# Designing a minibinder for an actinomycete helix-turn-helix protein

A tyrosine on a helix, with several arginines nearby, marks the binding site on this target, a helix-turn-helix domain-containing protein from Actinomycetes. The binder was a helical miniprotein of 93 residues. All structures were generated by a model, and the effects on binding were predicted from them rather than measured.

Target sequence: MTSRQRPSAARPLSLAPSQAAPPALPQRYLSPEDVAALFGVPLETVYQWRRKRTGPPGFRVGRHLRYDPNAVAQWVADQTGEAA

Starting binder: SNYLKEFEDDPEFLKDARELIDALEGDMKEFYRELKRSMLKSFALEDERMAMAWIEILRMYGFDDLVREIERYLKEGDQDKIIALLDRKADAA

Predicted structure:
């Protein structure tokens, strides 16, 4: 506990950049099946995207393929090329 | 050696294997589609041992000619030919 943070007992004028907690993980990552349903494509298409290194970004957790919903949303925004 | 043994305690693999084997008793078109999906998953995960486990199941069920073709393409590193083969089998079924 005590060495977890720098001792900040003094009251500096710093609102030093708040020691942000690590970025919050999403509550649930998407499976390839979730991505297939989201885009209305066959599951095979999602696996093909991964194999050919295209489509929304994913990552492995052991023997499972998972997708961060925020990264998928960003990828969709990038595909449109613009905000609107 | 025995690639199936590596996956005997993997619930997702066992579920997929059950679905593949169940398709044998019904619809061969669905069987080839399930096999294609399972091989594609193995390729997406870059898990050659998982791909070999599927091949062992095929051998157990008497698909010796198909196994020979798939193993040849795997050795050549030609996943596209495996997928095309399974598509042709499904279309012909």
């Amino acid at each position: 506990m005590t060495s977890r943070q720098r001792p900040s007992a003094a009251r500096p004028l710093s609102l030093a950049p708040s020691q942000a907690a690590p970025p919050a993980l999403p509550q649930r990552y998407l499976s390839p099946e979730d991505v297939a349903a989201l885009f209305g494509v066959p599951l095979e298409t999602v696996y093909q995207w991964r194999r050919k290194r295209t489509g929304p970004p994913g990552f492995r957790v052991g023997r499972h393929l998972r997708y961060d919903p925020n990264a998928v949303a960003q990828w969709v925004a990038d595909q449109t090329g613009e905000a609107a | 050696s025995n690639y199936l043994k590596e996956f005997e305690d993997d619930p997702e693999f066992l579920k997929d294997a059950r679905e593949l084997i169940d398709a044998l008793e019904g619809d061969m078109k669905e069987f080839y589609r399930e096999l294609k999906r399972s091989m594609l998953k193995s390729f997406a995960l870059e898990d050659e041992r998982m791909a070999m486990a599927w091949i062992e199941i095929l051998r157990m069920y008497g698909f010796d000619d198909l196994v020979r073709e798939i193993e040849r393409y795997l050795k050549e590193g030609d996943q596209d030919k495996i997928i095309a083969l399974l598509d042709r089998k499904a279309d012909a079924a």

At the start, binder helix 3 lay across that tyrosine, target Y47. Helices 1 and 2 reached target R63 and H64, and helix 6 met target R51. Each variant carried mutations in the binder and was compared with the running best from which it was made.

## Helix 3 and the loop after it

E6→Y in helix 1 and A44→M in helix 3 gave a large predicted loss of binding. Binder E6 had made a backbone hydrogen bond to target R63, while A44 sat against target Y47 and R50. The variant could not be placed reliably on the target. Methionine may have needed more room than the alanine site offered, although the two mutations were not separated.

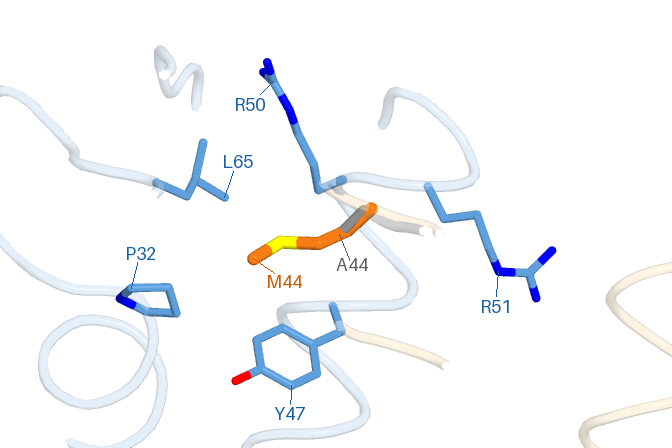
A44→M beside target Y47, R50 and L65, with the old side chain in gray, the new one in orange and target residues in blue. Throughout, dashed lines are the polar contacts of just the one model drawn; the text follows the consensus of the predictions, so the two can differ.

Predicted affinity fell with R37→N in helix 3 and E46→Q in the following loop. Binder R37 had rested on target L43 and Y47 and formed a salt bridge with E44, while binder E46 had paired with target R53. The neutral amides only grazed the target, so the missing charge pairs are a plausible cause.

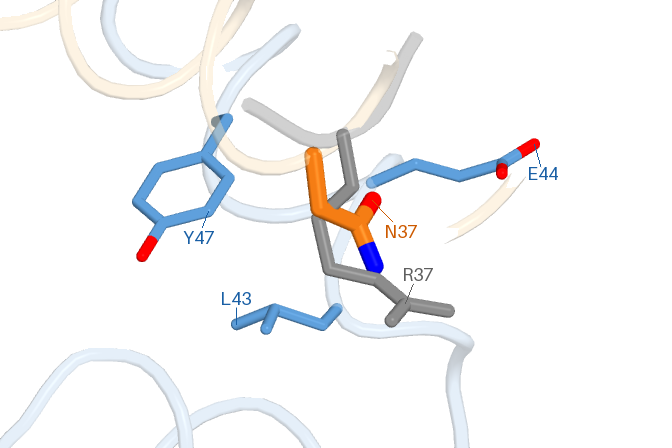
R37→N with target L43, E44 and Y47.

E34→K in helix 3, together with E46→W, was predicted to boost binding, and both were carried forward. Binder position 34 had no lasting target contact before or after. At 46, the salt bridge to target R53 gave way to packing against R51 and R53. A broad indole can lie along arginine side chains, which may have repaid the lost charge in a way glutamine could not.

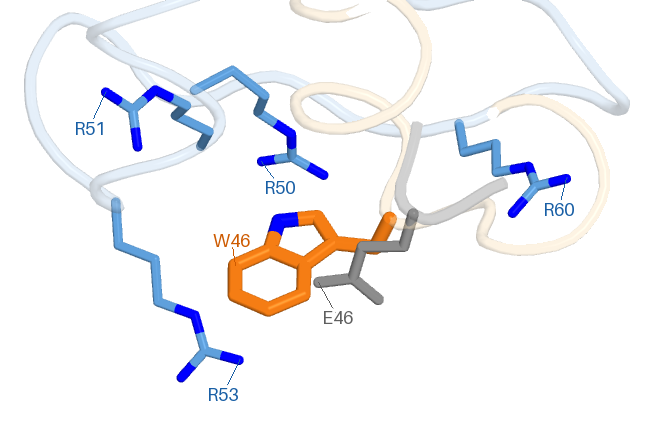
E46→W among target R50, R51, R53 and R60.

## The central helix and its flanks

With E12→A in helix 2 and Q79→N in helix 6, predicted affinity decreased sharply. Binder E12 had touched and hydrogen-bonded to target H64, and Q79 had done the same with target R51. Alanine kept no steady contact, and asparagine, one carbon shorter than glutamine, scarcely reached R51. Either flank could account for the loss.

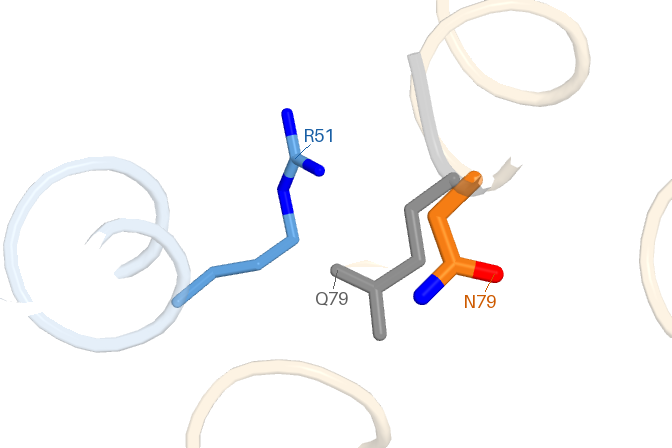
Q79→N next to target R51.

R37→F and A44→L, both in helix 3, were predicted to diminish binding greatly. No dependable bound arrangement emerged. Phenylalanine could not have kept the salt bridge to target E44, and leucine may have crowded target Y47 and R50, where alanine had fitted.

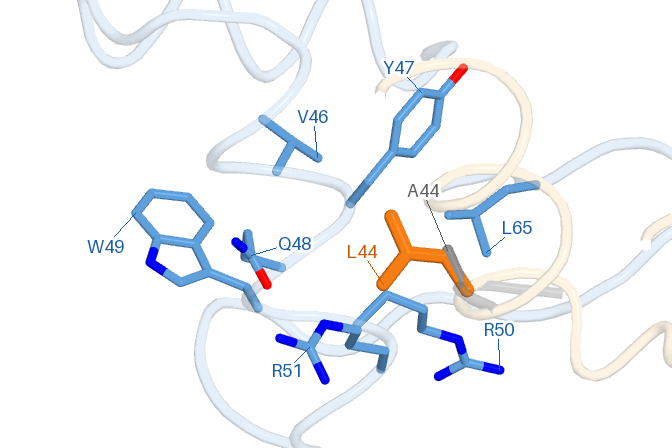
A44→L near target Y47, R50 and L65, with the variant laid onto the earlier design's pose.

Combining A44→F with D80→N in helix 6 produced a large predicted loss. Binder D80 had formed salt bridges with target R51 and K52, which a neutral amide cannot replace. The variant's position on the target was uncertain, but a ring at binder position 44 may have held helix 3 away from the surface.

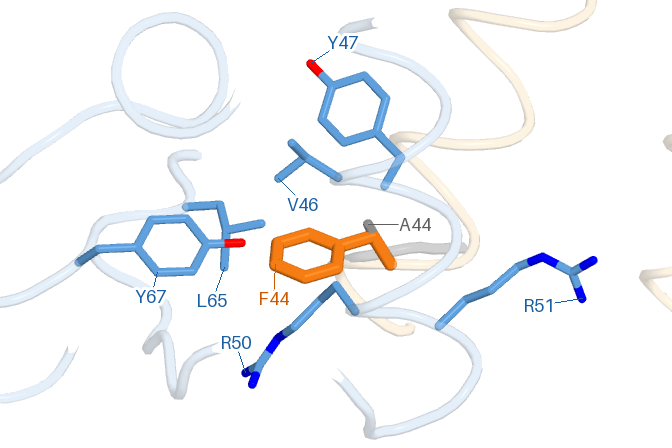
A44→F superposed on the earlier design's pose, with target Y47, R50, L65 and Y67.

Predicted affinity rose with E12→S and the helix 3 mutation K41→R, making this variant the running best. Binder R41 lay against target Y47 as lysine had, and added a hydrogen bond to the backbone of target R63. Elsewhere, binder K36 gained a salt bridge to target E44, and A44 a backbone hydrogen bond to target R50. Serine hardly touched target H64, suggesting that the old hydrogen bond there was dispensable. Arginine's longer reach may explain the gain, though it was not tested alone.

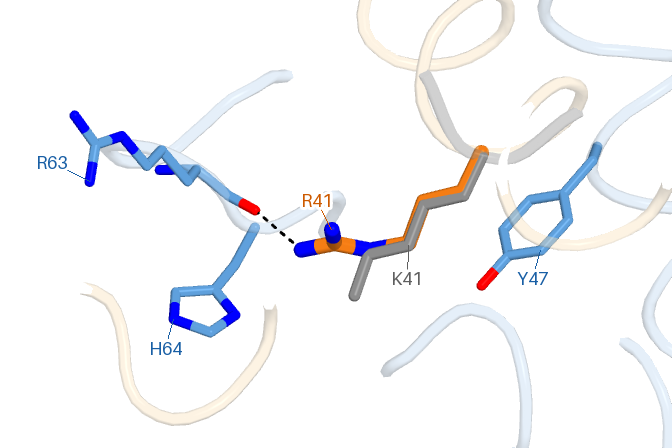
K41→R with target Y47, R63 and H64.

A44→W with I83→D in helix 6 caused a steep fall in predicted affinity. Binder I83 had only brushed target Q48 and R51, whereas A44 was seated on target Y47 and R50. No trustworthy pose was found, as with methionine, leucine and phenylalanine at 44. Each had come with a different second mutation, so excess bulk at 44 is the simplest shared explanation.

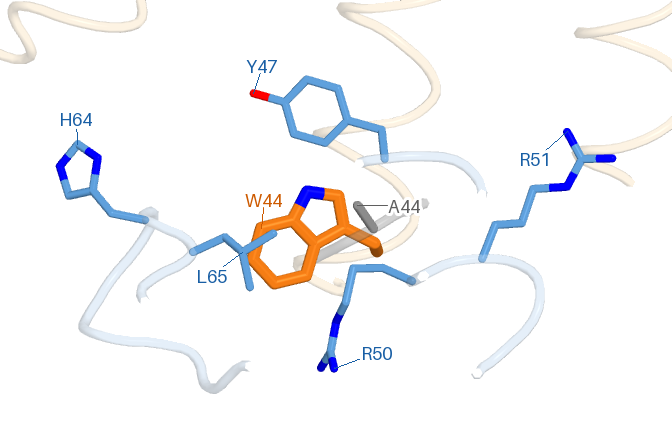
A44→W amid target Y47, R50, H64 and L65.

## Around target R51 and within the binder

F7→I in helix 1 and Q79→D led to a large predicted loss. Isoleucine still lay against target R63, and aspartate replaced a hydrogen bond to target R51 with a salt bridge and packing. These direct contacts do not explain the result. Binder D9 and D10 both lost their hold on target R63, however, so the cost may have arisen on that flank.

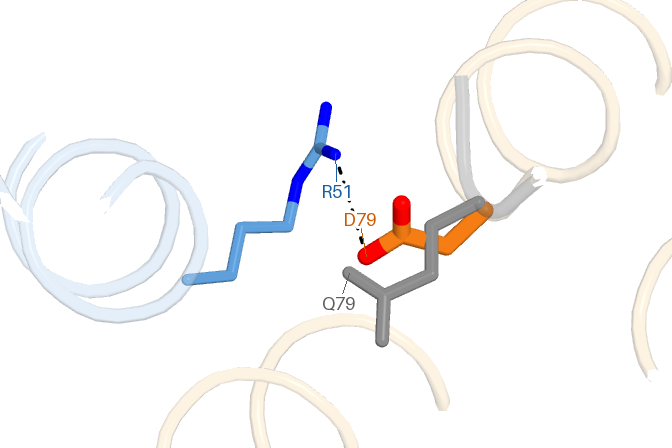
Q79→D beside target R51, with the old binder laid onto the new pose.

F43→W in helix 3 and E69→Q in helix 5 brought a predicted gain and joined the running best. Binder position 69 made no persistent contact in either form. Both aromatic residues at 43 leaned on target R51. The larger indole may have covered that arginine better, but no new contact appeared to confirm this.

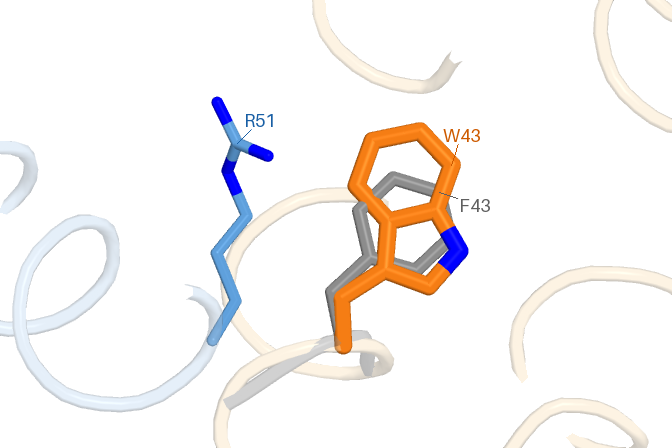
F43→W against target R51.

Predicted affinity was essentially unchanged by M52→K and I55→V in helix 4, and neither was kept. Neither position engaged the target steadily before or after, consistent with the neutral result.

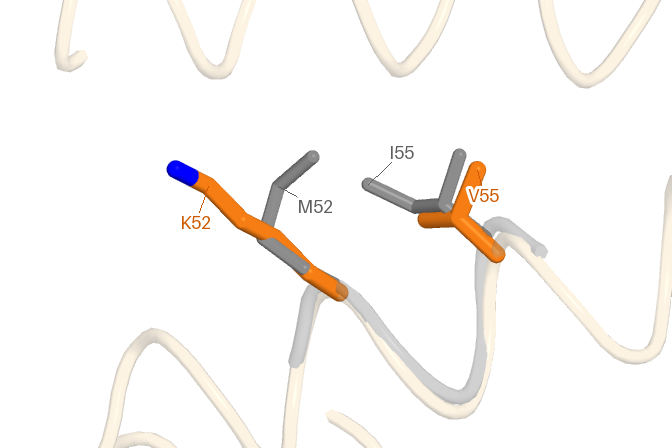
M52→K and I55→V, with no target residue close enough to draw.

## The target segment from R60 to L65

L45→W at the end of helix 3, paired with D80→A, was predicted to diminish binding severely. Binder L45 had nestled among target R60, R63, H64 and L65, with a backbone hydrogen bond to R60. The variant had no reliable pose. Tryptophan may have overfilled that space, while alanine at 80 removed the charge that had paired with target R51.

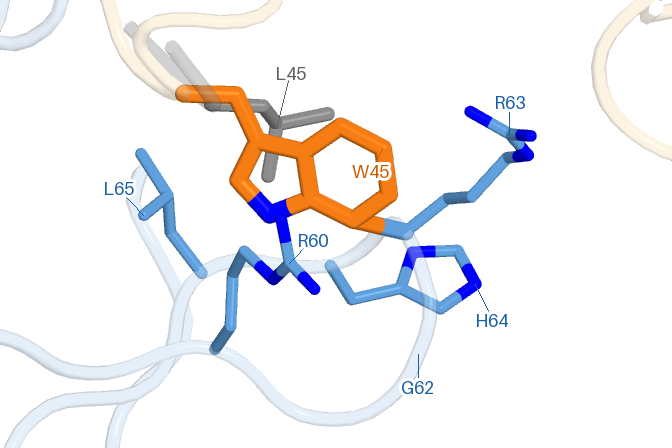
L45→W with target R60, R63, H64 and L65.

The reversal R41→K, made alongside W46→D, decreased predicted affinity. Lysine stayed on target Y47 but lost the hydrogen bond to the R63 backbone. In the running best, binder W46 had covered target R50 and R53 and bonded to the R50 backbone, whereas aspartate merely skimmed R53 and R60. A complementary charge apparently did not make up for the lost packing and hydrogen bonds.

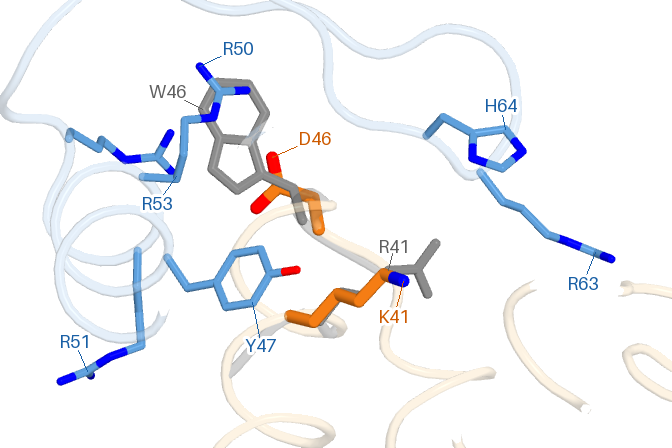
W46→D and R41→K with target Y47, R50, R53 and R63.

## Target R63 and the Y47 helix

Predicted affinity fell steeply with F7→W and the helix 3 mutation L40→F. Tryptophan stayed against target R63, and phenylalanine added target R51 to leucine's contacts with E44, Y47 and Q48. Yet backbone hydrogen bonds vanished between binder E6 and target R63, and between binder L45 and target R60. The larger side chains may have nudged the binder out of alignment.

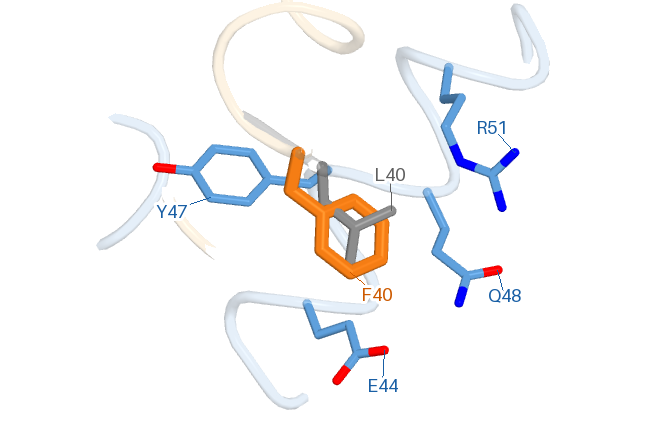
L40→F beside target E44, Y47, Q48 and R51.

D10→V, in the loop after helix 1, and R37→K together gave a large predicted loss. Valine gave up aspartate's packing and salt bridge with target R63, and binder E6 and F7 also let go of that arginine. Lysine preserved the charge at 37 but made only glancing contact with target Y47. The loosening around R63 probably contributed.

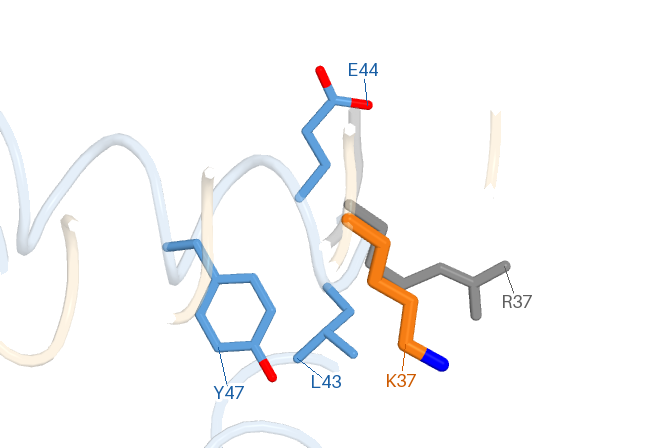
R37→K near target L43, E44 and Y47.

With F7→M and I83→N, predicted affinity decreased greatly. Methionine still rested on target R63, and asparagine, like isoleucine, only grazed target Q48 and R51. The contacts explain little beyond the lost backbone hydrogen bond from binder E6 to target R63. Every replacement of F7 coincided with a neighbor losing contact with R63, suggesting that phenylalanine helped position this flank.

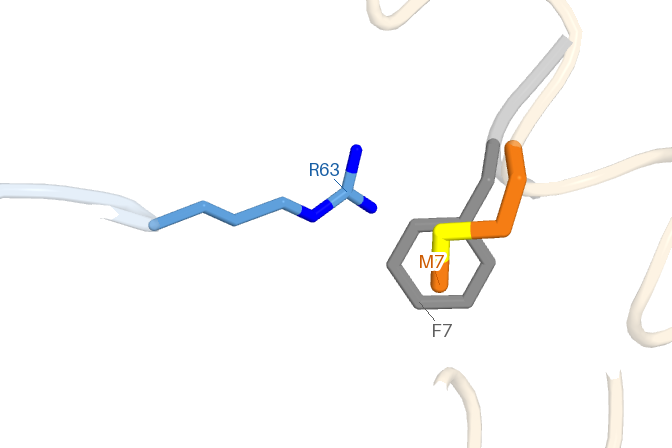
F7→M next to target R63.

## The whole interface

The best design carried E12→S, E34→K, K41→R, F43→W and E46→W. It had a confidently modelled interface and a large predicted gain over the start.

Final binder: SNYLKEFEDDPSFLKDARELIDALEGDMKEFYRKLKRSMLRSWALWDERMAMAWIEILRMYGFDDLVRQIERYLKEGDQDKIIALLDRKADAA

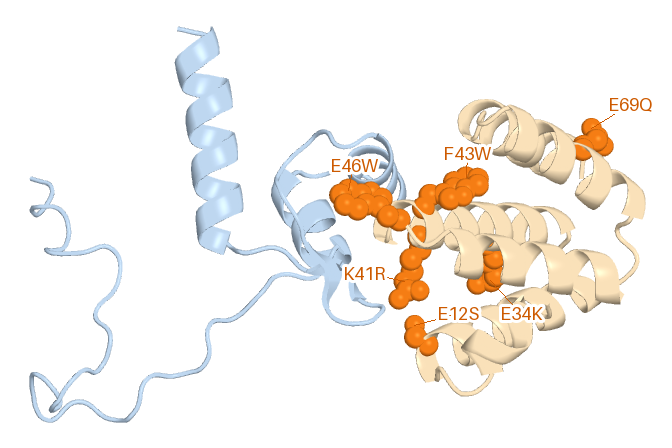
The final complex, with the target in pale blue, the binder in pale orange and side chains that differ from the start as orange spheres.

Because mutations came in pairs, preferences at single positions remain inferences. The predictions favored a binder whose helix 3 fitted closely over target Y47, with a small alanine at 44, leucines at 40 and 45, and arginines at 37 and 41. They also favored tryptophans at binder positions 43 and 46, lying against target R51 and against R50 and R53, respectively. On the flanks, the preferred designs kept binder F7 and D10 on target R63, and binder Q79 and D80 on target R51.

The predictions argued against extra bulk at binder positions 40 and 45 and especially 44, against replacing F7, and against shortening Q79 or neutralizing D10 or D80. Although the site was rich in arginine, no variant that introduced an acidic residue improved predicted binding. The predicted gains came with broad aromatic surfaces on the arginines and hydrogen bonds to the target's backbone.